# Designing a minibinder for a HicB-like antitoxin

The target is the HicB-like antitoxin domain-containing protein of Secundilactobacillus malefermentans.

Target sequence: MQNDMVSYPAVLTPLENDHFLISFPDIPGAFATAPCLSDAFSLAVDTLGSALLDRPNLPLPSDPPKNQFGPDGSLTILISVDLTHVA

Starting binder sequence: SEEILRRGRRAREENPEEVKDASPSFMSLQMPNKDGNPAYIFILQRKDGSFAILMDGFDDYSEEEVERIRRKVEEALRRR

In silico complex, binder last:
């Protein structure tokens, strides 16, 4: 009932020109780029939601790493989306 | 995980004005609190594009420390 949310880690990787790549290690092909961090946060939610809509089976989510900050300046965040609005 | 979702729901229920018109989808950052237990920062986006920032598990922090952390998150989201 109250467990319609699913969570997946997203990796935000700095690119040239202060852009960010948003990628989901558990969902091949789910990625986007954003021109700033605030757009990356909002786009991560939309990207995950869209990637889940067309899948017959949801992939198993990985646990986020103990250290959310990578040595390359990347950041791993957990994105939680509400599946009650999908088919 | 189930704990993150439960704590996120509690944080939203305790802060109804902050999450008015916000999507139920959210982002979370996890960090250890002063006792080494998980504390969370939940970030939700409202319909107007602004962000609601909810903090859970910071009971052993002063109000000043919590506000300092909140401002750093807000500044990061505003940076352009």
């Amino acid at each position: 009932m109250q467990n319609d949310m699913v969570s997946y880690p997203a990796v935000l990787t700095p690119l040239e020109n202060d852009h960010f790549l948003i990628s989901f290690p558990d969902i091949p092909g789910a990625f986007a780029t954003a021109p700033c961090l605030s757009d990356a946060f909002s786009l991560a939610v939309d990207t995950l939601g869209s990637a889940l809509l067309d899948r017959p089976n949801l992939p198993l989510p990985s646990d986020p790493p103990k250290n959310q900050f990578g040595p390359d300046g990347s950041l791993t965040i957990l994105i939680s989306v509400d599946l009650t609005h999908v088919a | 995980s189930e704990e993150i979702l439960r704590r996120g729901r509690r944080a939203r229920e305790e802060n109804p004005e902050e999450v008015k018109d916000a999507s139920p989808s959210f982002m979370s950052l996890q960090m250890p609190n002063k006792d080494g237990n998980p504390a969370y920062i939940f970030i939700l986006q409202r319909k107007d594009g602004s962000f609601a920032i909810l903090m859970d598990g910071f009971d052993d922090y002063s109000e000043e420390e919590v506000e300092r952390i909140r401002r750093k998150v807000e500044e990061a989201l505003r940076r352009r």

Every structure and outcome here is a computer prediction, not a laboratory measurement.

## The binder's loops and first strand

Round 1. Is R79Y worth making in the starting binder, our template until something beats it?

Prediction: Probably not; binding is expected to fall. Arg79, in the binder's tail, only grazes the target's Cys36, yet with tyrosine the complex cannot be modelled reliably. So faint a contact does not explain the loss.

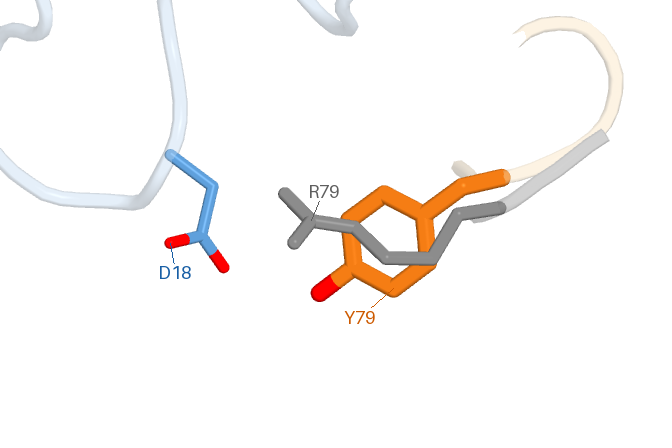
R79Y near the target's Asp18, with the old side chain gray, the new one orange and target residues blue. Here and below, any dashes link polar atoms that lie close in one sampled model; the text follows the consensus of the predictions, so the two can differ.

Round 2. If we make P24Y, do we lose affinity?

Prediction: No, affinity is kept. The binder's loop residue Pro24 rests against the target's Asp82, and tyrosine also reaches His85. Elsewhere, the salt bridge to the target's Asp39 passes from binder Arg80 to Arg79, and binder Phe51 leaves the target's Ser38. With no net gain, proline stays.

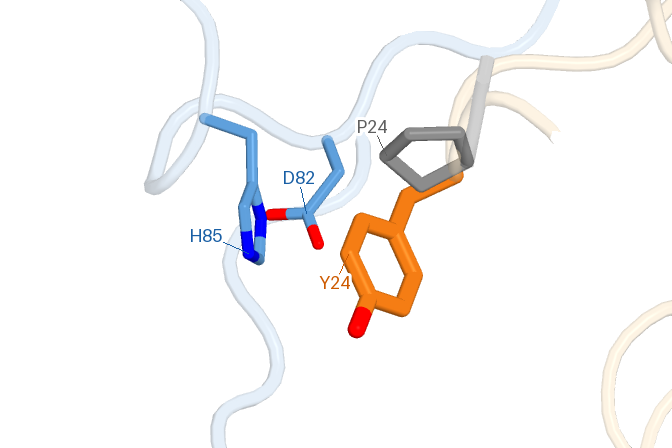
P24Y with the target's Asp82 and His85.

Round 3. Could you check whether R9T with S28V gives the target a stronger partner than the template?

Prediction: No, a weaker one. Arg9, in the binder's first helix, hardly meets the target, while Ser28, in its first strand, pairs backbone to backbone with the target's Leu78. The variant has no dependable placement, and either substitution could be responsible.

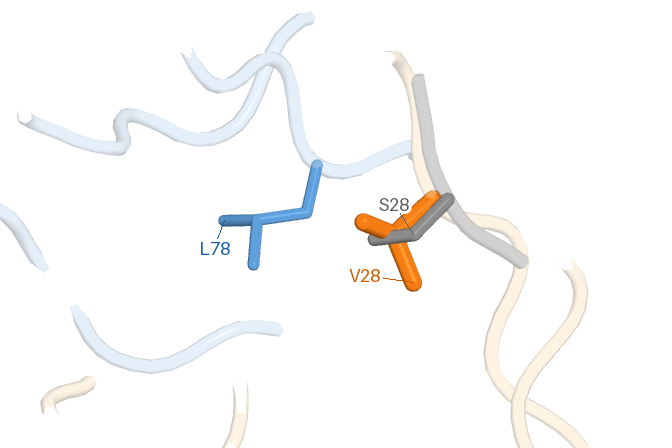
S28V with the target's Leu78.

Round 4. What about S25L together with F51L: is it worth it?

Prediction: Probably not; modelled binding drops. The binder's loop residue Ser25 touches the target's Val81 and hydrogen-bonds to the Asp82 backbone, while Phe51, in the binder's third strand, lies against the target's Ser38. Leucine's side chain cannot form that hydrogen bond, but the docking becomes uncertain and the two effects cannot be separated.

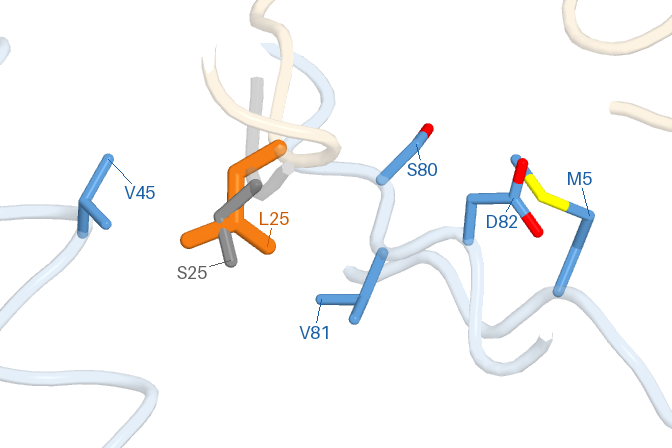
S25L among the target's Val45, Val81 and Asp82.

Round 5. Does L29K cost us affinity?

Prediction: Yes, affinity falls sharply. Leu29, in the binder's first strand, nestles against the target's Leu75 and Ile77. Lysine brings a charge to this greasy patch, which probably explains why no convincing complex emerges.

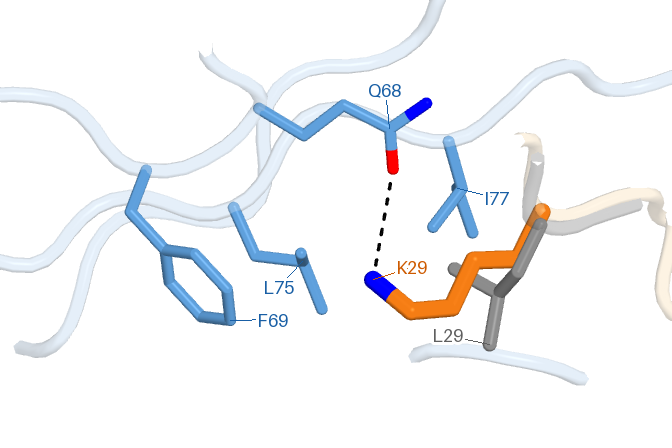
L29K with the target's Gln68, Phe69, Leu75 and Ile77.

Round 6. Does L29K combined with F51Y give the target a stronger partner?

Prediction: No, a much weaker one, again without a trustworthy arrangement. Tyrosine adds a hydroxyl to the binder ring that meets the target's Ser38. Since L29K alone is so damaging, we learn little about that hydroxyl.

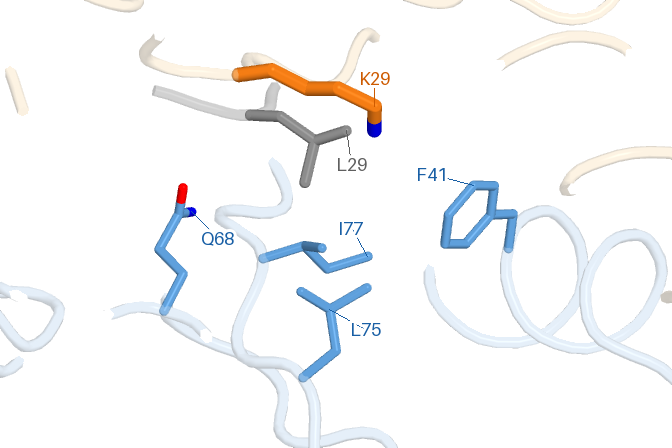
L29K laid onto the earlier design's pose, near the target's Leu75 and Ile77.

Round 7. Would L5M and Q45H be worthwhile?

Prediction: Probably not; a large fall in binding is expected. Leu5, in the binder's first helix, contacts the target's Met5, and Gln45, in its second strand, brushes the target's Ser42. The variant cannot be placed with confidence, and these modest contacts do not reveal why.

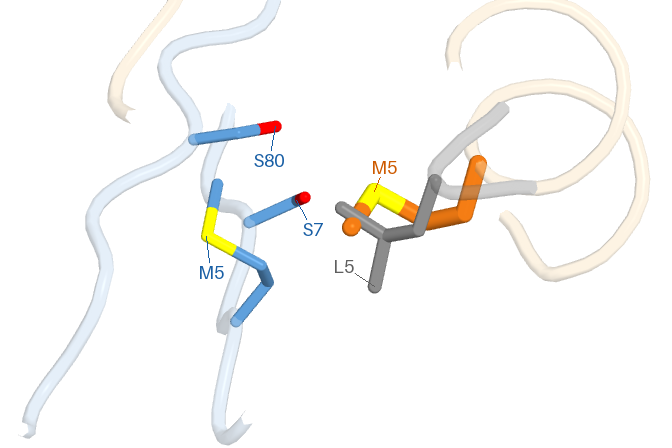
L5M with the target's Met5, Ser7 and Ser80.

Round 8. If we make S25P and Q30N, do we lose affinity?

Prediction: Yes, a great deal, and the binding mode becomes unclear. Binder Ser25 and Gln30 hydrogen-bond at opposite ends of the first strand, to the target's Asp82 and Gln68 respectively. Proline cannot donate a hydrogen bond and restricts the backbone, making it a plausible cause, though it is not tested alone.

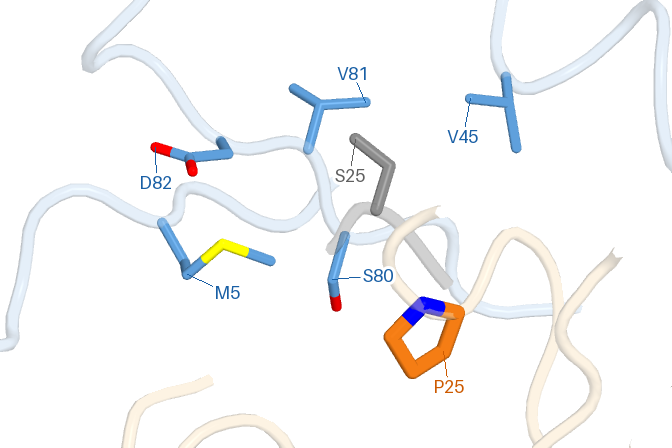
S25P laid onto the earlier design's pose, near the target's Val81 and Asp82.

Round 9. Can you tell whether S28N makes a stronger partner than the template?

Prediction: No, a far weaker one, with no reliable docking. Binder Ser28 meets the target's Leu78 through its backbone, yet the side chain evidently matters. Both asparagine and the valine of round 3 are larger than serine, so space may be tight.

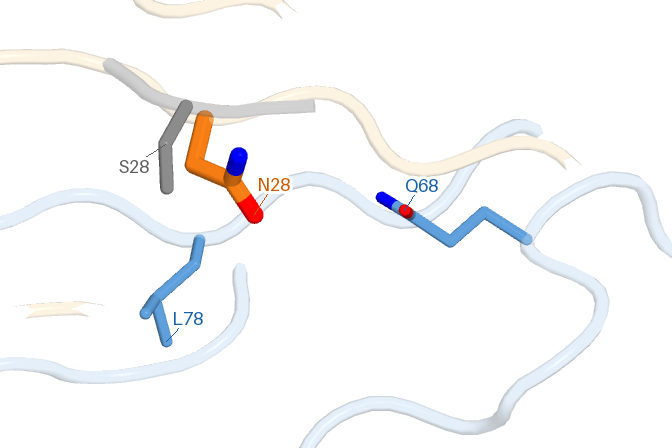
S28N with the target's Gln68 and Leu78.

Round 10. Is M27K worth a try?

Prediction: Probably not; binding is expected to weaken. Met27, in the binder's first strand, sits among the target's Phe41, Val45, Ile77 and Ile79. Lysine is similarly long and flexible, but burying its charge in this hydrophobic pocket is likely costly, and the model finds no secure fit.

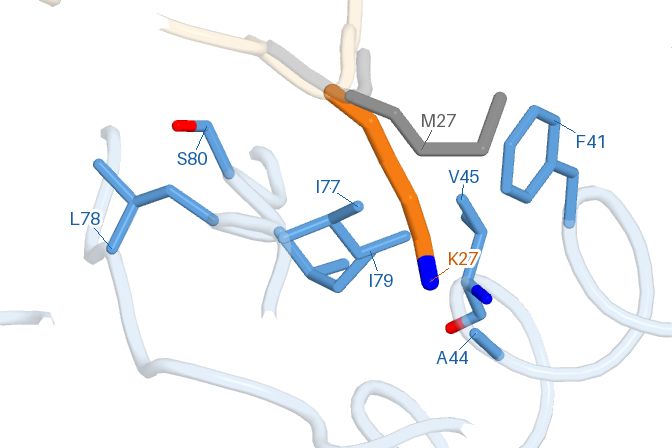
M27K laid onto the earlier design's pose, among the target's Phe41, Val45, Ile77 and Ile79.

Round 11. Do we give up affinity with S25N?

Prediction: No, we gain it. Like serine, the binder's Asn25 touches the target's Val81 and hydrogen-bonds to the Asp82 backbone, but it also reaches Val45. A little more length seems to help when the hydrogen bond survives, something the earlier leucine and proline side chains cannot offer. S25N joins the template.

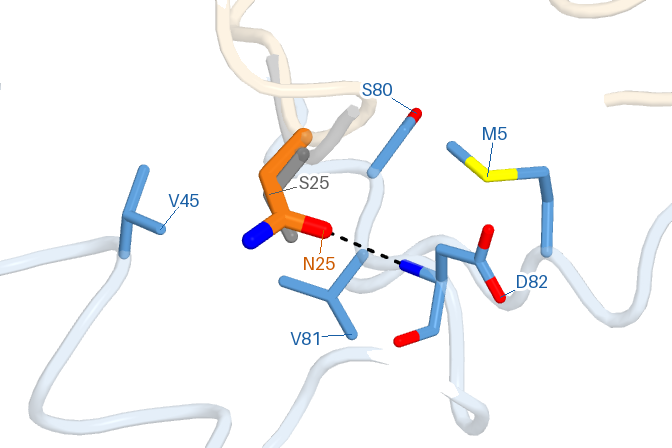
S25N among the target's Val45, Val81 and Asp82.

## The binder's helices and the strand pairing

Round 12. Could you check whether L5F with F26Y offers the target a stronger partner?

Prediction: No, a weaker one. Binder Phe5 extends from the target's Met5 to Val6 and Ser7. Binder Tyr26, in the first strand, keeps phenylalanine's contacts with the target's Met5 and Ser80, including the backbone pairing. The loss is unexplained, but it shows that touching more of the target need not help.

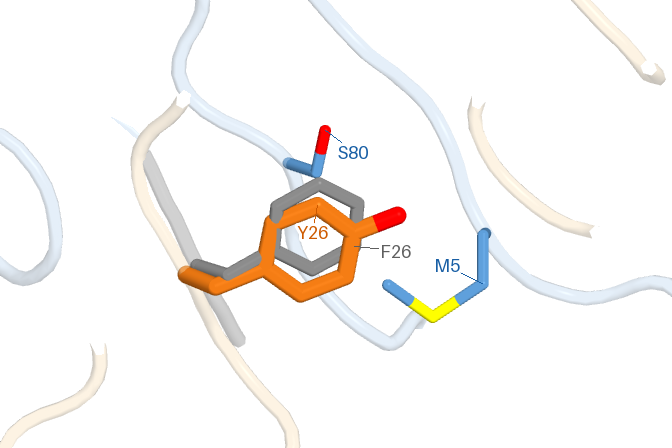
F26Y with the target's Met5 and Ser80.

Round 13. How about I4R: is that worth making?

Prediction: Probably not; computed binding declines. Ile4, in the binder's first helix, leans on the target's Leu78. Arginine does too, but binder Leu29 loses touch with the target's Leu75. A charged side chain with no polar partner may be a poor replacement here.

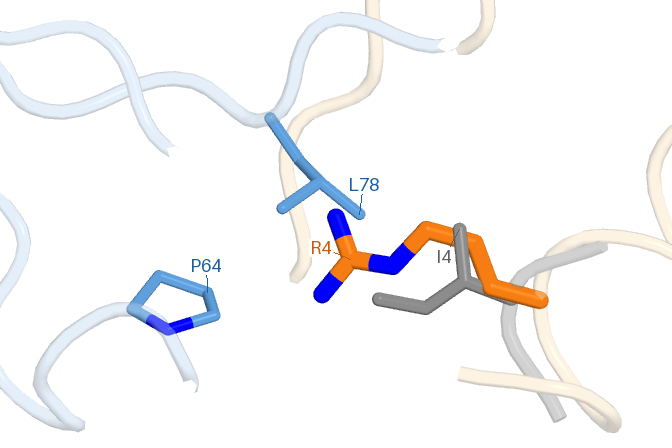
I4R with the target's Pro64 and Leu78.

Round 14. If we combine M27F and L29K, does affinity suffer?

Prediction: Yes, it falls steeply, and no credible complex forms in the model. Both binder positions face the hydrophobic surface around the target's Ile77. L29K could account for the whole loss, so whether phenylalanine fits at position 27 stays open.

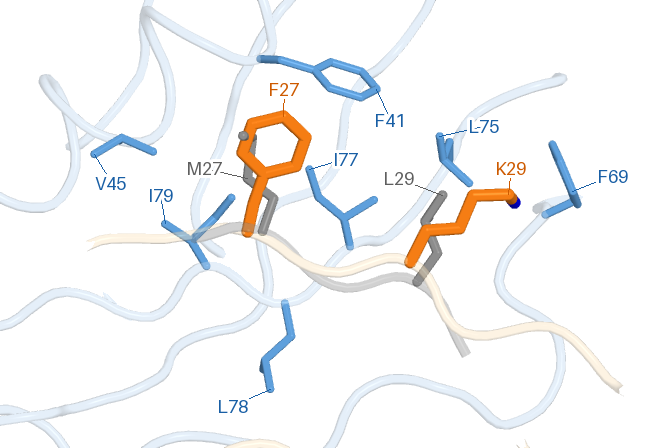
M27F and L29K with the target's Phe41, Leu75, Ile77 and Ile79.

Round 15. Do A76L and L77V give the target a stronger partner than the template?

Prediction: No, an equivalent one. In the binder's second helix, Leu76 settles against the target's Leu37, which alanine only skims. Binder Val77 keeps the backbone hydrogen bond to the target's Ser38 and the contact with Phe41, but no longer packs against Ser38. Binder Leu29 and Ile43 lose the target's Leu75 and Phe41 respectively. Gains and losses may cancel, and the template stands.

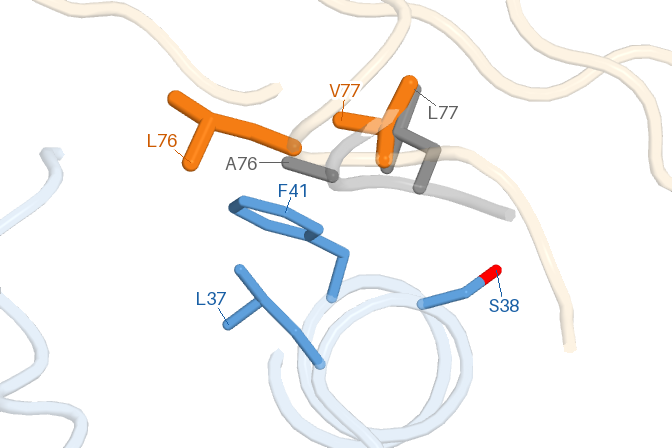
A76L and L77V with the target's Leu37, Ser38 and Phe41.

Round 16. Is L5E a worthwhile substitution?

Prediction: Not for binding; no change is expected. Binder Glu5 keeps leucine's contact with the target's Met5 and adds hydrogen bonds to the side chain and backbone of Ser7. These may only repay the cost of drawing a charge out of water. Leucine stays.

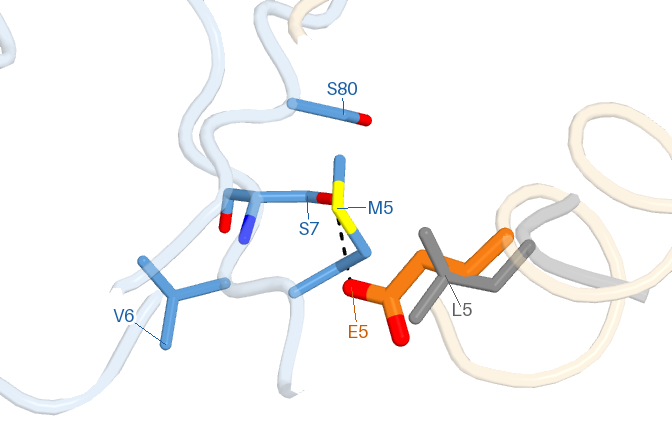
L5E with the target's Met5, Val6, Ser7 and Ser80.

Round 17. If we make F26H and M27V, do we lose affinity?

Prediction: No, we gain a great deal. Binder His26 stays paired with the target's Ser80 but releases Met5. Binder Val27 holds the target's Phe41, Ile77 and Ile79 without reaching Val45. Binder Leu5 gains the target's Val6, while binder Pro24 and Leu29 lose Asp82 and Leu75 respectively. Valine is hydrophobic and favors strands, so the smaller pair may seat the strand better, though neither substitution can be credited alone. Both enter the template.

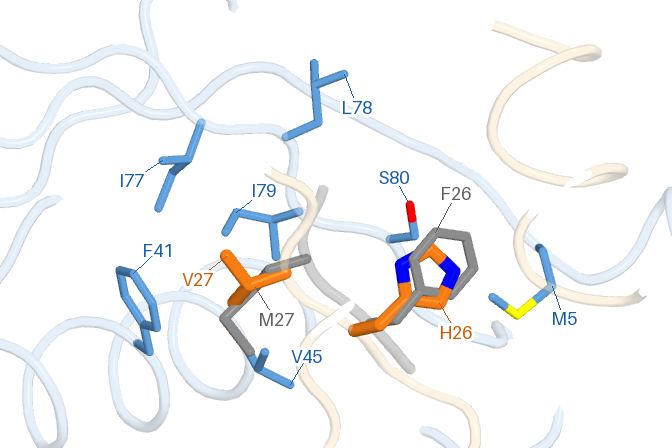
F26H and M27V with the target's Phe41, Ile77, Ile79 and Ser80.

Round 18. Could you see whether L29Y with R80D makes a stronger partner?

Prediction: No, a weaker one. Binder Tyr29 trades leucine's contact with the target's Ile77 for Gln68, Phe69 and Leu75. At the binder's tip, Arg80 only grazes the target, and aspartate makes no lasting contact. Binder Pro24 regains the target's Asp82, and binder Arg79 forms a salt bridge with Asp39. Leaving the target's Ile77 may outweigh these gains, but the charge reversal could also matter.

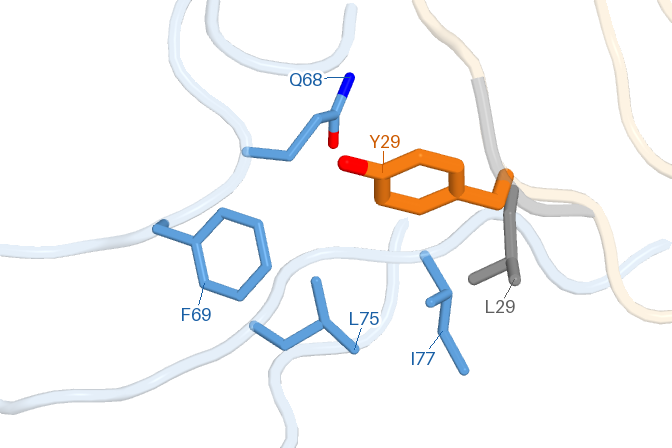
L29Y with the target's Gln68, Phe69, Leu75 and Ile77.

Round 19. Is I4R worth making alongside Q45K?

Prediction: Not for binding, which is expected to stay level. Binder Arg4 still touches the target's Leu78 and now hydrogen-bonds to Ser7 and Ser80. Binder Lys45 keeps the hydrogen bond that Gln45 by now makes to the target's Ser42, while binder Leu5 loses the target's Val6. Polar partners may make arginine more tolerable than in round 13, although the template and position 45 also differ. Neither substitution is kept.

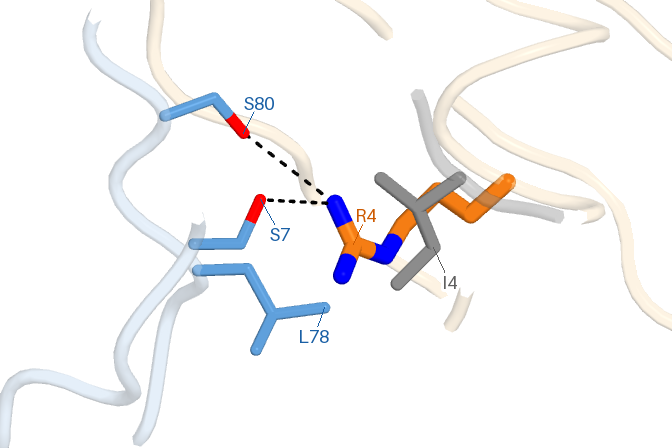
I4R with the target's Ser7, Leu78 and Ser80.

## The whole interface

The best design is that of round 17, carrying S25N, F26H and M27V. Its interface is modelled with confidence, and it is predicted to bind far better than the starting binder.

Final binder sequence: SEEILRRGRRAREENPEEVKDASPNHVSLQMPNKDGNPAYIFILQRKDGSFAILMDGFDDYSEEEVERIRRKVEEALRRR

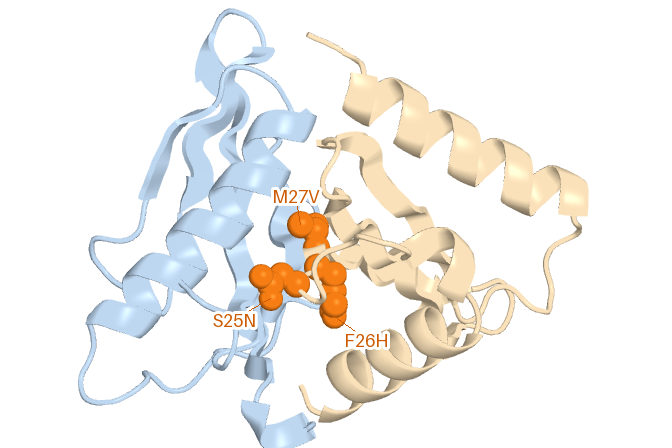
The final complex, with the target pale blue, the binder pale orange and the changed side chains as orange spheres.

The predictions favor a binder whose first strand pairs with the target's Leu78 and Ser80. Along that strand, they favor histidine at 26 together with valine at 27, which meets the target's Phe41, Ile77 and Ile79, then a small serine at 28 and leucine at 29 against the target's Ile77. Just before the strand, asparagine at 25 combines a hydrogen bond to the target's Asp82 with packing on Val45 and Val81.

Around this core, binder Ile4 and Leu5 cover the target's Leu78 and Met5 to Ser7, while binder Ile43, Phe51 and Leu77 cover the target's Phe41 and Ser38. Binder Gln30 and Gln45 hydrogen-bond to the target's Gln68 and Ser42.

The predictions argue against lysine at binder positions 27 and 29, enlarging Ser28, and tyrosine at 79. Extra contacts at the margins, as with Tyr24 or Glu5, bring no predicted gain.